# A nanobody against a Streptomyces resolvase/invertase-type recombinase catalytic domain-containing protein

Target sequence: MNDSLWGRLSAEGQQEVDRLIAAGRNVQAILVMRECATGLKPGIHECVDLLDWRFIALRQASDER

Starting nanobody (VHH): QWQLVESGGGLVQAGGSLRLSCTASGFTDIPTFMGWYRQTAGNEREWVALIGDDGDTYYADSVKGRFTISRDNAKNTVYLQMNSLKPEDTAVYYCTAWVGIYDTGDTGDYWGQGTPVTVSS

Computed backbone of the complex, before any changes:
């Protein structure tokens, strides 16, 4: 889990990232991570790792529905 | 078994233009992301531009308005059109690609060998 980057986003930031990933707007999700995370701006690789984790989680939630 | 091959680097005078190309091979579908980094001597690699499979783009502030990333999905090729070049753009430019969100063995960055760009004053 990428708890360090995820935890640096506000609840609103987390919701926006998930919404963008669910919509297939992967580059925009990375933009939100880089622009809205507290602390040092995350690198692209760190953002891709988080995106992968959230994509899997969102896909599993959708399949359960 | 992704392979990335960069080309298009060279020597150019300030104010000039170059177009870099990067061809990804070893797969049948387009990469989820492709992008460019650059590295100057003694420094960490700096991200330059990113393009998604849906065509969205994202640029580092230092290159906005001067560089344009694009892709040709039929050729699995990404381009970086570099205009209004400055001496501080001098670097080795690396192509990167990400394949498969679930593939933990190959997830993340594949890198090319780099193509050097020198911008003279």
């Amino acid at each position: 889990m990428n708890d360090s980057l995820w935890g640096r986003l506000s609840a609103e930031g987390q919701q926006e990232v998930d919404r963008l990933i669910a919509a297939g707007r992967n580059v925009q999700a990375i933009l939100v991570m880089r622009e809205c995370a507290t602390g040092l701006k995350p690198g692209i690789h760190e953002c891709v790792d988080l995106l992968d984790w959230r994509f899997i989680a969102l896909r599993q939630a959708s399949d359960e529905r | 078994q992704w392979q990335l091959v960069e080309s298009g680097g060279g020597l150019v005078q300030a104010g000039g233009s170059l177009r870099l190309s990067c061809t990804a091979s070893g797969f049948t579908d387009i990469p989820t992301f492709m992008g460019w980094y650059r590295q100057t001597a003694g420094n960490e690699r700096e991200w330059v531009a990113l393009i998604g499979d849906d065509g969205d783009t994202y640029y580092a502030d230092s290159v906005k308005g001067r560089f344009t990333i694009s892709r040709d999905n039929a050729k699995n090729t990404v381009y970086l059109q570099m205009n209004s070049l400055k001496p501080e753009d001098t670097a080795v430019y690396y192509c990167t690609a990400w394949v498969g969100i679930y593939d933990t063995g190959d997830t993340g960055d594949y890198w090319g060998q780099g193509t050097p760009v020198t911008v003279s004053s």

The site on this Streptomyces protein was largely helical. Target Val27, Ile30, Leu31, Ile44 and Val48 offered nonpolar surface among the polar or charged Asn26, Arg34, Glu35, His45, Asp52 and Arg59, while target loops supplied Gly24, Arg25 and Lys41.

All structures and binding effects were computed, not measured. Numbering is sequential along each chain rather than by an antibody scheme, and residues belong to the binder unless assigned to the target.

## Trial 1: Leu50Tyr, Asp56Glu, Tyr58Asp, Tyr102Phe

Predicted affinity was compromised by Leu50Tyr, Asp56Glu and Tyr58Asp in CDR2, together with Tyr102Phe in CDR3. Neither this variant nor the start could be placed reliably on the target, so contacts offered no explanation. The start remained the running best.

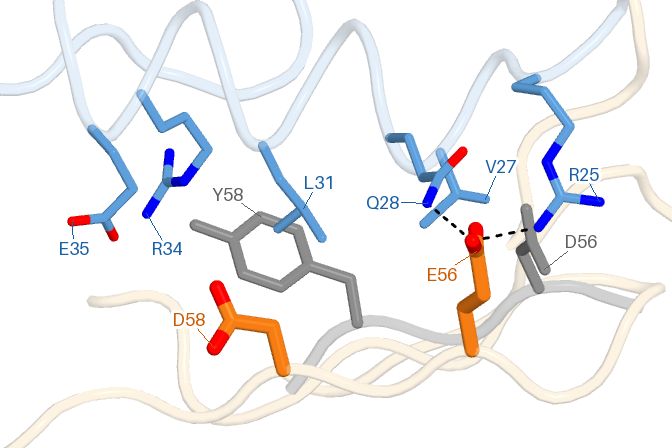
Tyr58Asp and Asp56Glu, with old side chains gray, new ones orange, and target residues, including Arg25, Arg34 and Glu35, blue. Each close-up shows one of several predicted models, with close polar atoms joined by dashes; only those that persist from model to model count as bonds in the text.

## Trial 2: Asp109Thr

In short, Asp109Thr in CDR3 was predicted to bind better, and it became the running best. The complex could now be modelled with confidence, but the neutral threonine made no lasting contact with the target, leaving the gain unexplained.

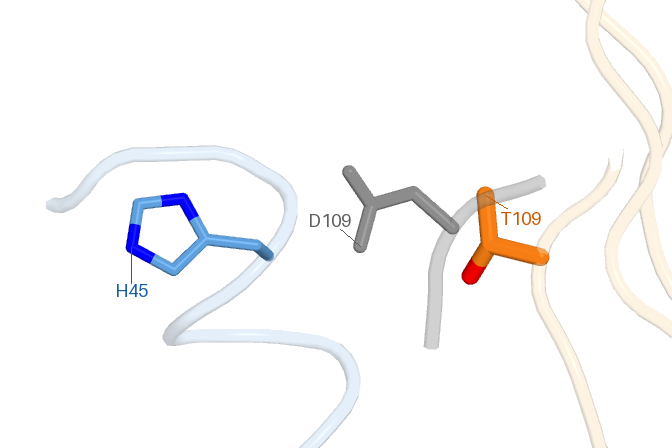
Asp109Thr with target His45.

## Trial 3: Tyr58Trp, Tyr102Phe

By the model's reckoning, Tyr58Trp with Tyr102Phe gave a weaker binder than the running best. Tyr58 had rested against target Ile30, Leu31, Arg34 and Ile44 and hydrogen-bonded to target Arg34 and Glu35. In a shifted pose, tryptophan retained only target Ile44. Losing the phenol's blend of packing and polarity may have outweighed new contacts made by Phe102, Leu50 and Trp98.

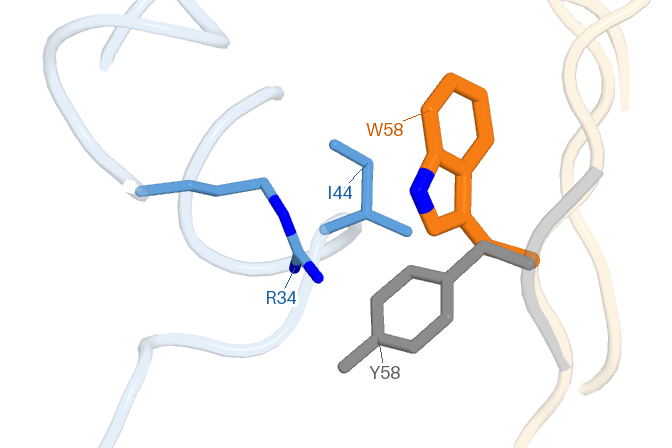
Tyr58Trp with target Arg34 and Ile44, the old binder laid onto the new pose.

## Trial 4: Tyr102Arg, Asp106Thr, Gly108Lys, Thr109Asp

Applied to the running best, the CDR3 edits Tyr102Arg, Asp106Thr, Gly108Lys and Thr109Asp greatly favored predicted binding, and all were carried forward. Tyr102 had packed against target Phe55, whereas arginine only grazed target Phe55 and Arg59. The restored Asp109 hydrogen-bonded to target His45, and Lys108 found no regular partner.

Thr106 brushed target Asp52, where removing a nearby negative charge may have helped. Thr32, Ile101 and Thr107 also gained packing against target Asn26, Leu51 and Val48, respectively. No single edit could be credited.

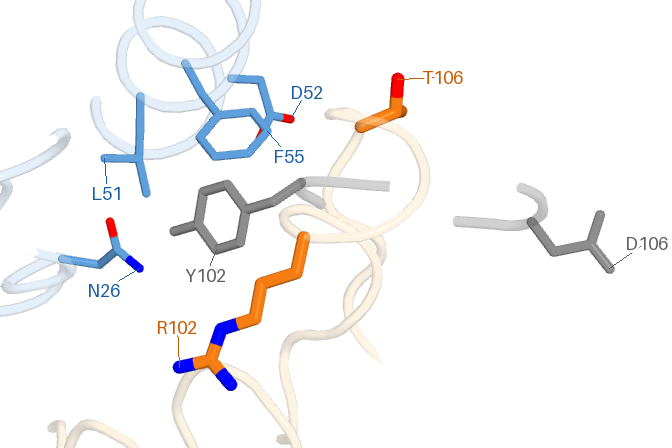
Tyr102Arg and Asp106Thr with target Asn26, Leu51, Asp52 and Phe55.

## Trial 5: Ile101Tyr

Computed affinity fell with Ile101Tyr in CDR3. Isoleucine had lain against target Leu51 and Phe55; tyrosine held no stable contact, and Thr32 parted from target Asn26. The larger, more polar ring may have suited this loop position poorly.

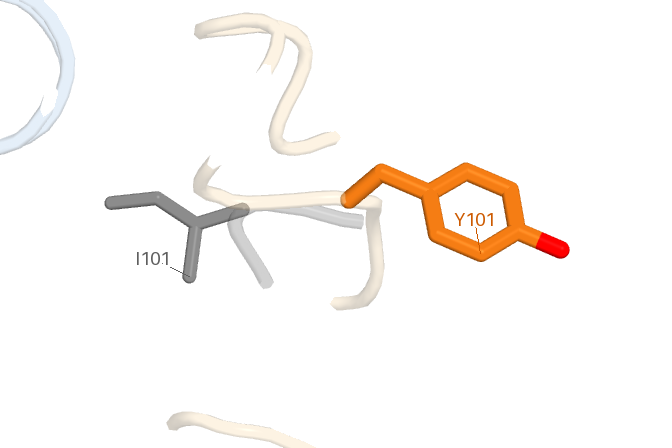
Ile101Tyr, the old binder laid onto the new pose.

## Trial 6: Asp53Phe, Thr104Leu

The forecast for Asp53Phe in CDR2 with Thr104Leu in CDR3 was better binding, and both joined the running best. The old residues had skimmed target Gly24 and Arg59, respectively, and neither replacement engaged the target steadily. Framework Asp61 gained a salt bridge to target Lys41, while Ile101 left target Leu51 and Phe55. The benefit therefore appeared indirect.

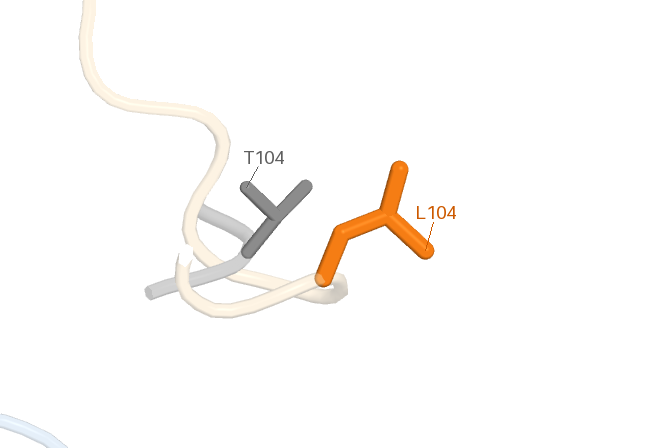
Thr104Leu, with no target residue near enough to draw.

## Trial 7: Thr32Asp, Phe33Asp, Thr106Ser, Asp109Thr

The model judged the variant with Thr32Asp, Phe33Asp, Thr106Ser and Asp109Thr far weaker than the running best. In CDR1, Thr32 had met target Asn26, and Phe33 had covered target Asn26, Val27 and Ile30.

In a different pose, both new aspartates formed salt bridges with target Arg34, and Asp32 also with target Lys41, but Asp33 sat near the like-charged target Glu35. Positions 106 and 109 lost touch with target Asp52 and His45. The new ion pairs apparently could not replace the original fit.

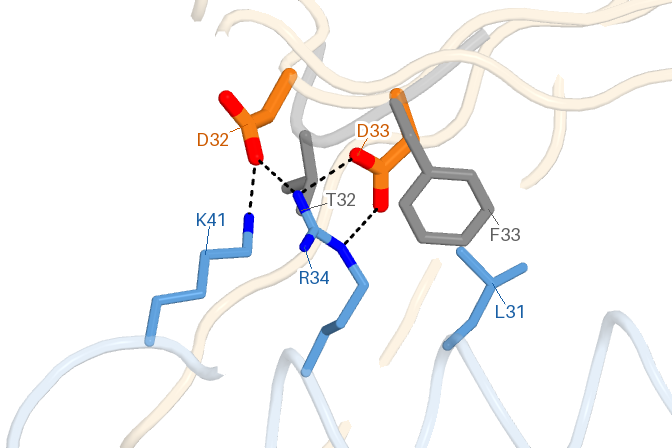
Phe33Asp and Thr32Asp with target Leu31, Arg34 and Lys41, the old binder laid onto the new pose.

## Trial 8: Arg102Gln, Gly105Tyr

Introduced into CDR3, Arg102Gln and Gly105Tyr strongly disfavored modelled binding. In the running best, Arg102 made a backbone hydrogen bond with target Arg59; glutamine merely brushed target Phe55. Tyr105 packed against target Ile56, which glycine had only grazed, but Asp61 lost its bridge to target Lys41. Either edit could have disturbed the loop's shape.

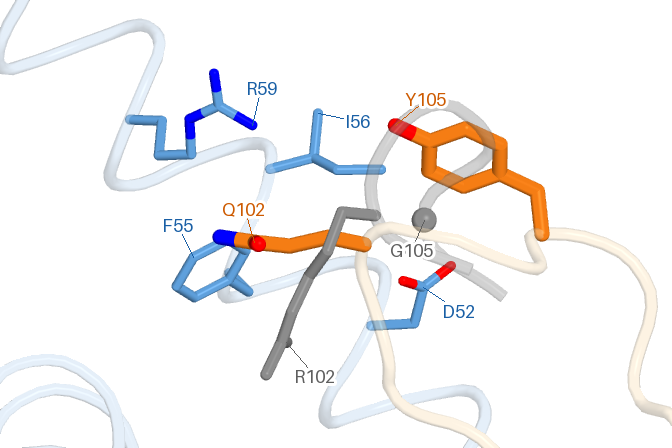
Gly105Tyr and Arg102Gln with target Phe55, Ile56 and Arg59, the old binder laid onto the new pose.

## Trial 9: Phe33Tyr, Arg102Gly

Predicted affinity was severely compromised by Phe33Tyr with Arg102Gly, and no reliable pose emerged. One edit added a hydroxyl to the ring facing target Val27 and Ile30; the other made the backbone more flexible near target Arg59. Either might have been costly.

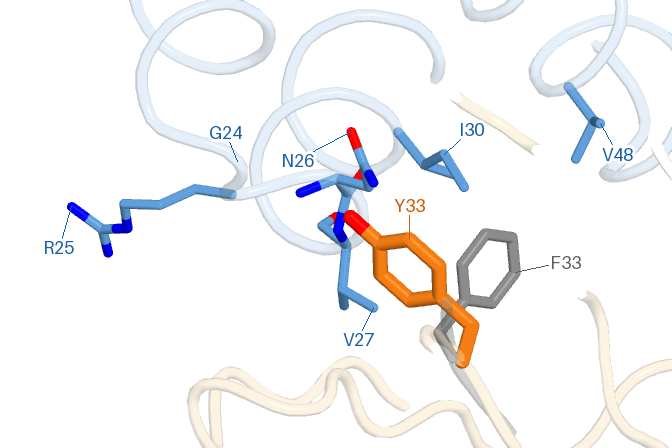
Phe33Tyr with target Asn26, Val27 and Ile30, the variant laid onto the earlier pose.

## Trial 10: Phe33Asp, Arg102Gly

In brief, Phe33Asp with Arg102Gly was expected to bind far worse. Again the binder's placement was uncertain. A carboxylate seemed a poor substitute for a ring against target Val27 and Ile30, although the accompanying glycine obscured its share of the loss.

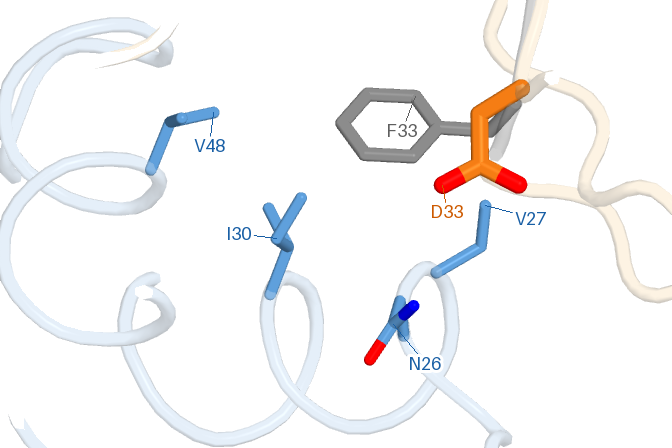
Phe33Asp with target Asn26, Val27 and Ile30, the variant laid onto the earlier pose.

## Trial 11: Thr106Ser, Thr107Arg

As modelled, Thr106Ser with Thr107Arg made a much weaker binder than the running best. Thr107 in CDR3 had packed against target Val48 and hydrogen-bonded to target Asp52 through both backbone and side chain. Neither new residue kept a steady contact. Phe33 gained target Leu51, but Thr32 and Tyr58 lost packing against target Asn26 and Glu35, respectively. Arginine was plausibly too long for threonine's niche.

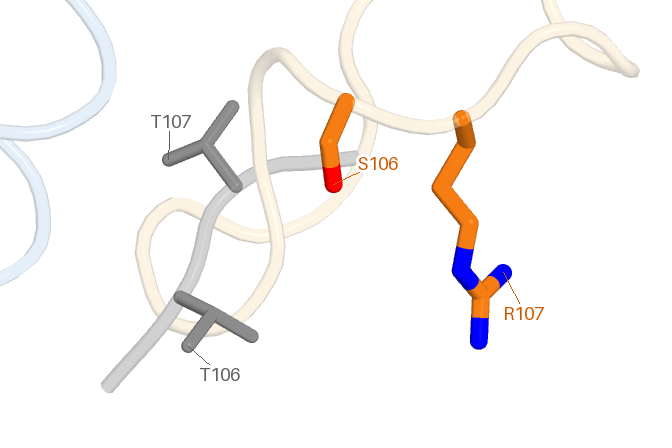
Thr107Arg and Thr106Ser, the old binder laid onto the new pose.

## Trial 12: Thr32Ala, Gly105Tyr, Thr107Ala, Asp109Gly

Together, Thr32Ala, Gly105Tyr, Thr107Ala and Asp109Gly heavily disfavored predicted binding. Ala32 and Tyr105 only skimmed target Asn26 and Asp49, respectively. Ala107 relinquished target Val48 and Asp52, and both Gly109 and Trp98 lost target His45. Stripping hydrogen-bonding side chains from CDR3 probably contributed.

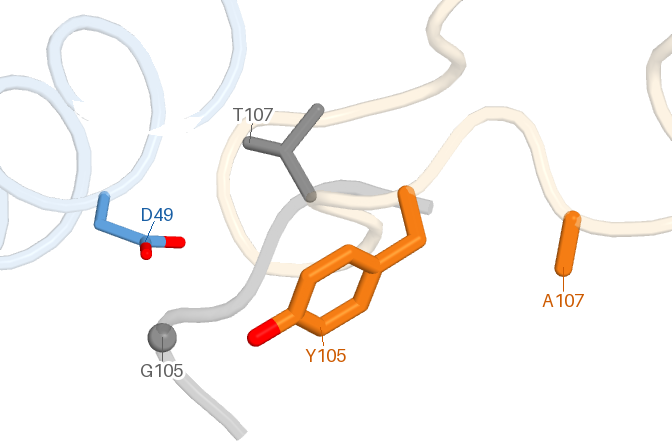
Gly105Tyr and Thr107Ala with target Asp49, the old binder laid onto the new pose.

## Trial 13: Leu104Thr

Computed affinity was essentially unaltered by Leu104Thr, and the running best kept leucine. Leucine had no regular partner, and threonine only grazed target Ile56. This reversal suggested that Asp53Phe had supplied the gain in trial 6, despite making no steady contact itself.

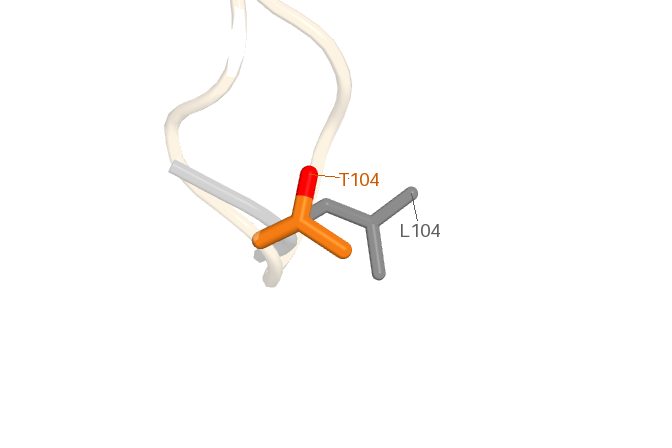
Leu104Thr, with no target residue near enough to draw.

## Trial 14: Phe33Asp

The prediction for Phe33Asp alone was much worse binding, with no dependable pose. The edit thus needed no partner to do harm. Aspartate presumably removed the nonpolar cover over target Val27 and Ile30 while introducing a charge that was costly to bury.

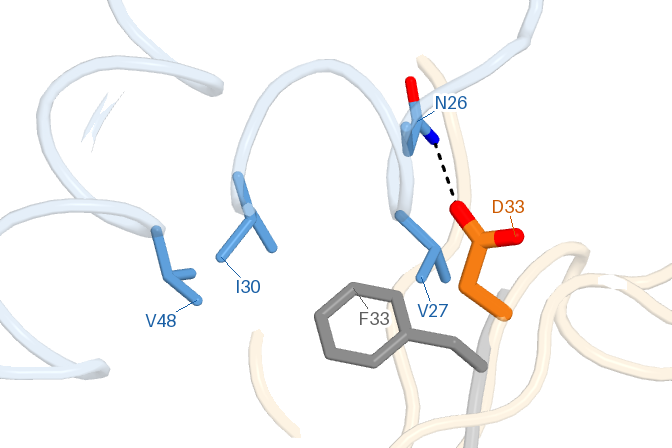
Phe33Asp with target Asn26, Val27, Ile30 and Val48.

## Trial 15: Asp56Tyr, Thr57Glu, Trp98Lys, Thr107Arg

By the model's estimate, Asp56Tyr, Thr57Glu, Trp98Lys and Thr107Arg produced a far weaker binder, whose pose was unresolved. Asp56 had formed a salt bridge with target Arg25, Thr57 had brushed target Val27, and Trp98 in CDR3 had spanned target Ile44, His45 and Val48. With Thr107 also replaced, several supports changed at once, and the cause could not be isolated.

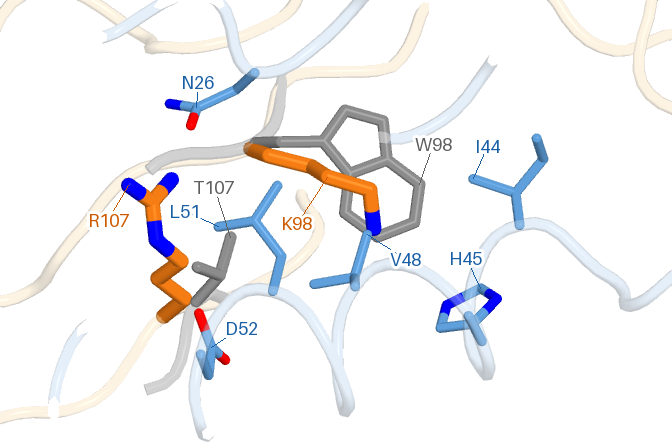
Thr107Arg and Trp98Lys with target Ile44, His45, Val48 and Asp52, the variant laid onto the earlier pose.

## Trial 16: Phe53Asn, Asp54Asn, Thr107Arg, Asp109Thr

Applied to the running best, Phe53Asn, Asp54Asn, Thr107Arg and Asp109Thr sharply disfavored computed binding. Position 53 still lacked a partner, and position 54 still skimmed target Gly24 and Arg25. This time Arg107 packed against target Val48 and formed salt bridges with target Asp49 and Asp52, while Phe33 and Asp56 added packing.

However, Thr109 and Trp98 lost target His45, and Thr32 and Tyr58 lost packing against target Asn26 and Glu35. Complementary charge apparently did not make up for these scattered losses.

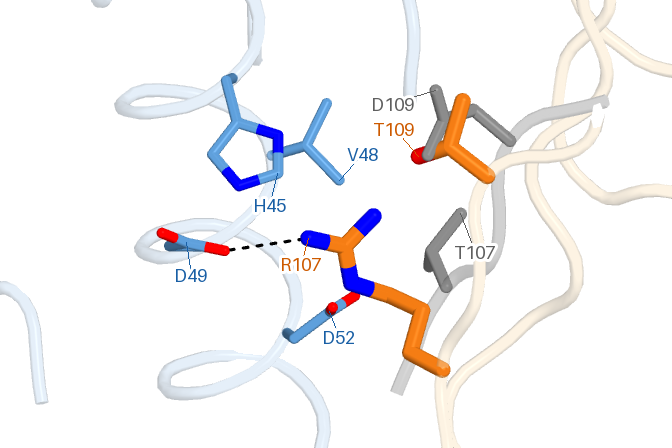
Thr107Arg and Asp109Thr with target His45, Val48, Asp49 and Asp52.

## Trial 17: Phe33Met, Asp56Gly

Predicted affinity was about unchanged by Phe33Met with Asp56Gly, and neither was carried forward. Methionine covered target Asn26, Val27 and Ile30 as phenylalanine had, suggesting that nonpolar bulk mattered more than aromaticity. Gly56 gave up the salt bridge to target Arg25 and only brushed target Val27, while Thr32 left target Asn26. Those contacts seemed dispensable, unless methionine offset their loss.

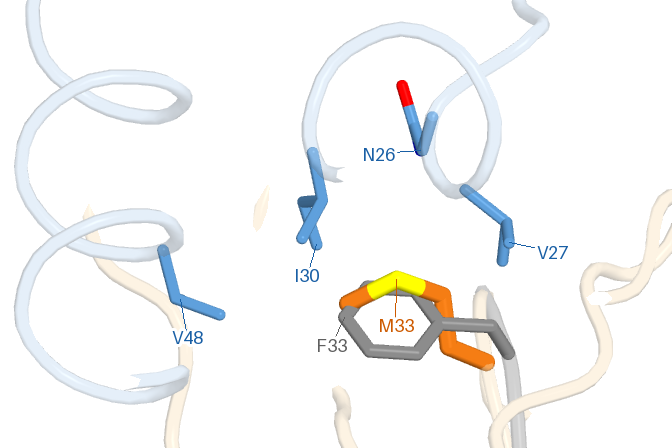
Phe33Met with target Asn26, Val27, Ile30 and Val48.

## Trial 18: Phe33Tyr, Ile51Asn, Gly52Asn, Asp56Leu

Put briefly, Phe33Tyr, Ile51Asn, Gly52Asn and Asp56Leu were predicted to make binding far worse. No trustworthy pose remained. Phe33 and Asp56 had packed against target Val27, and Ile51 and Gly52 in CDR2 had touched it lightly, so added polarity or crowding around that valine was a possible cause.

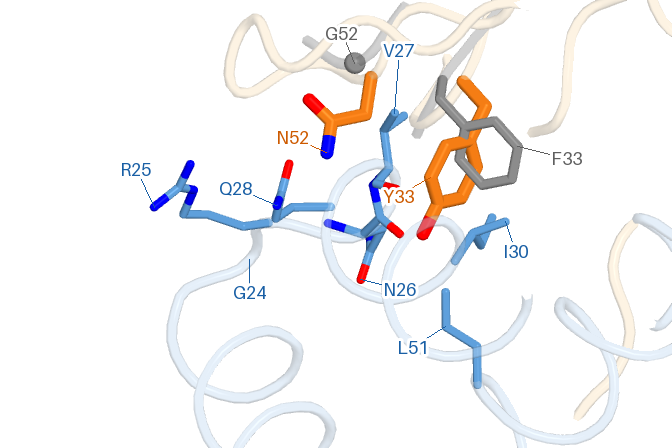
Phe33Tyr and Gly52Asn with target Asn26, Val27 and Ile30, the variant laid onto the earlier pose.

## Trial 19: Arg102Val

The model rated Arg102Val a far weaker binder than the running best. The backbone hydrogen bond with target Arg59 disappeared, as did the packing of Trp98 against target His45. The short, branched valine may have altered the conformation of CDR3, although the loss of positive charge could also have mattered.

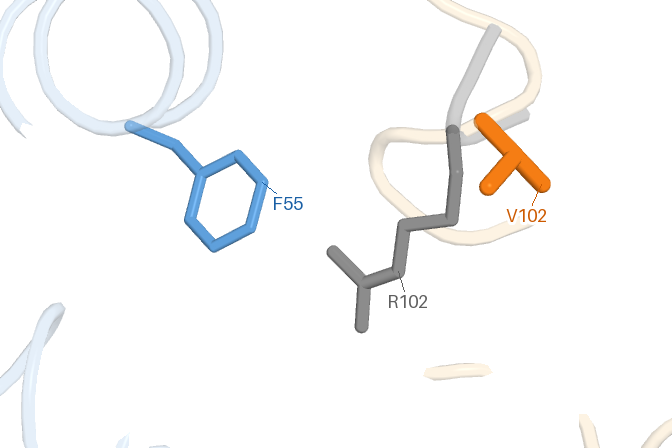
Arg102Val with target Phe55.

## The overall best design

The design from trial 6 ranked highest, with far better predicted binding than the start. It carried Asp53Phe, Tyr102Arg, Thr104Leu, Asp106Thr and Gly108Lys, position 109 having returned to aspartate.

Final sequence: QWQLVESGGGLVQAGGSLRLSCTASGFTDIPTFMGWYRQTAGNEREWVALIGFDGDTYYADSVKGRFTISRDNAKNTVYLQMNSLKPEDTAVYYCTAWVGIRDLGTTKDYWGQGTPVTVSS

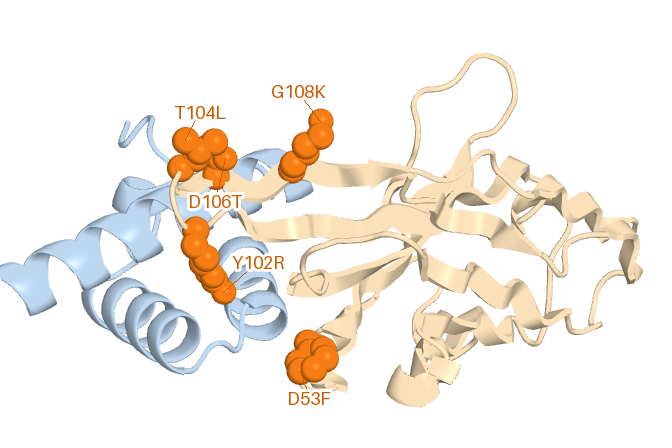
The final complex, with the target pale blue, the binder pale orange, and side chains differing from the start as orange spheres.

## What this target wants from a binder

The predictions favored nonpolar cover over target Val27, Ile30, Ile44 and Val48, supplied by Phe33, Leu50, Trp98 and framework Trp47. Position 33 appeared to need a sizeable hydrophobic side chain, phenylalanine or methionine. Tyrosine suited position 58, where it combined packing with hydrogen bonds to target Arg34 and Glu35.

In CDR3, the predictions favored Arg102 near target Arg59, the compact, hydroxyl-bearing Thr107 against target Val48 and Asp52, and, in the final loop, Asp109 at target His45. Phenylalanine seemed preferable to aspartate at position 53, whereas position 104 accepted leucine or threonine. Asp56 and Asp61 paired with target Arg25 and Lys41, though the former bridge looked expendable.

The clearest edits to avoid, each predicted to weaken binding alone, were Phe33Asp, Arg102Val and, less severely, Ile101Tyr. Tyrosine at 33 or 105 and replacements of Tyr58, Trp98 or Thr107 also fared poorly, but were tried only alongside other edits. New salt bridges brought no net predicted gain when the established packing and hydrogen bonds gave way.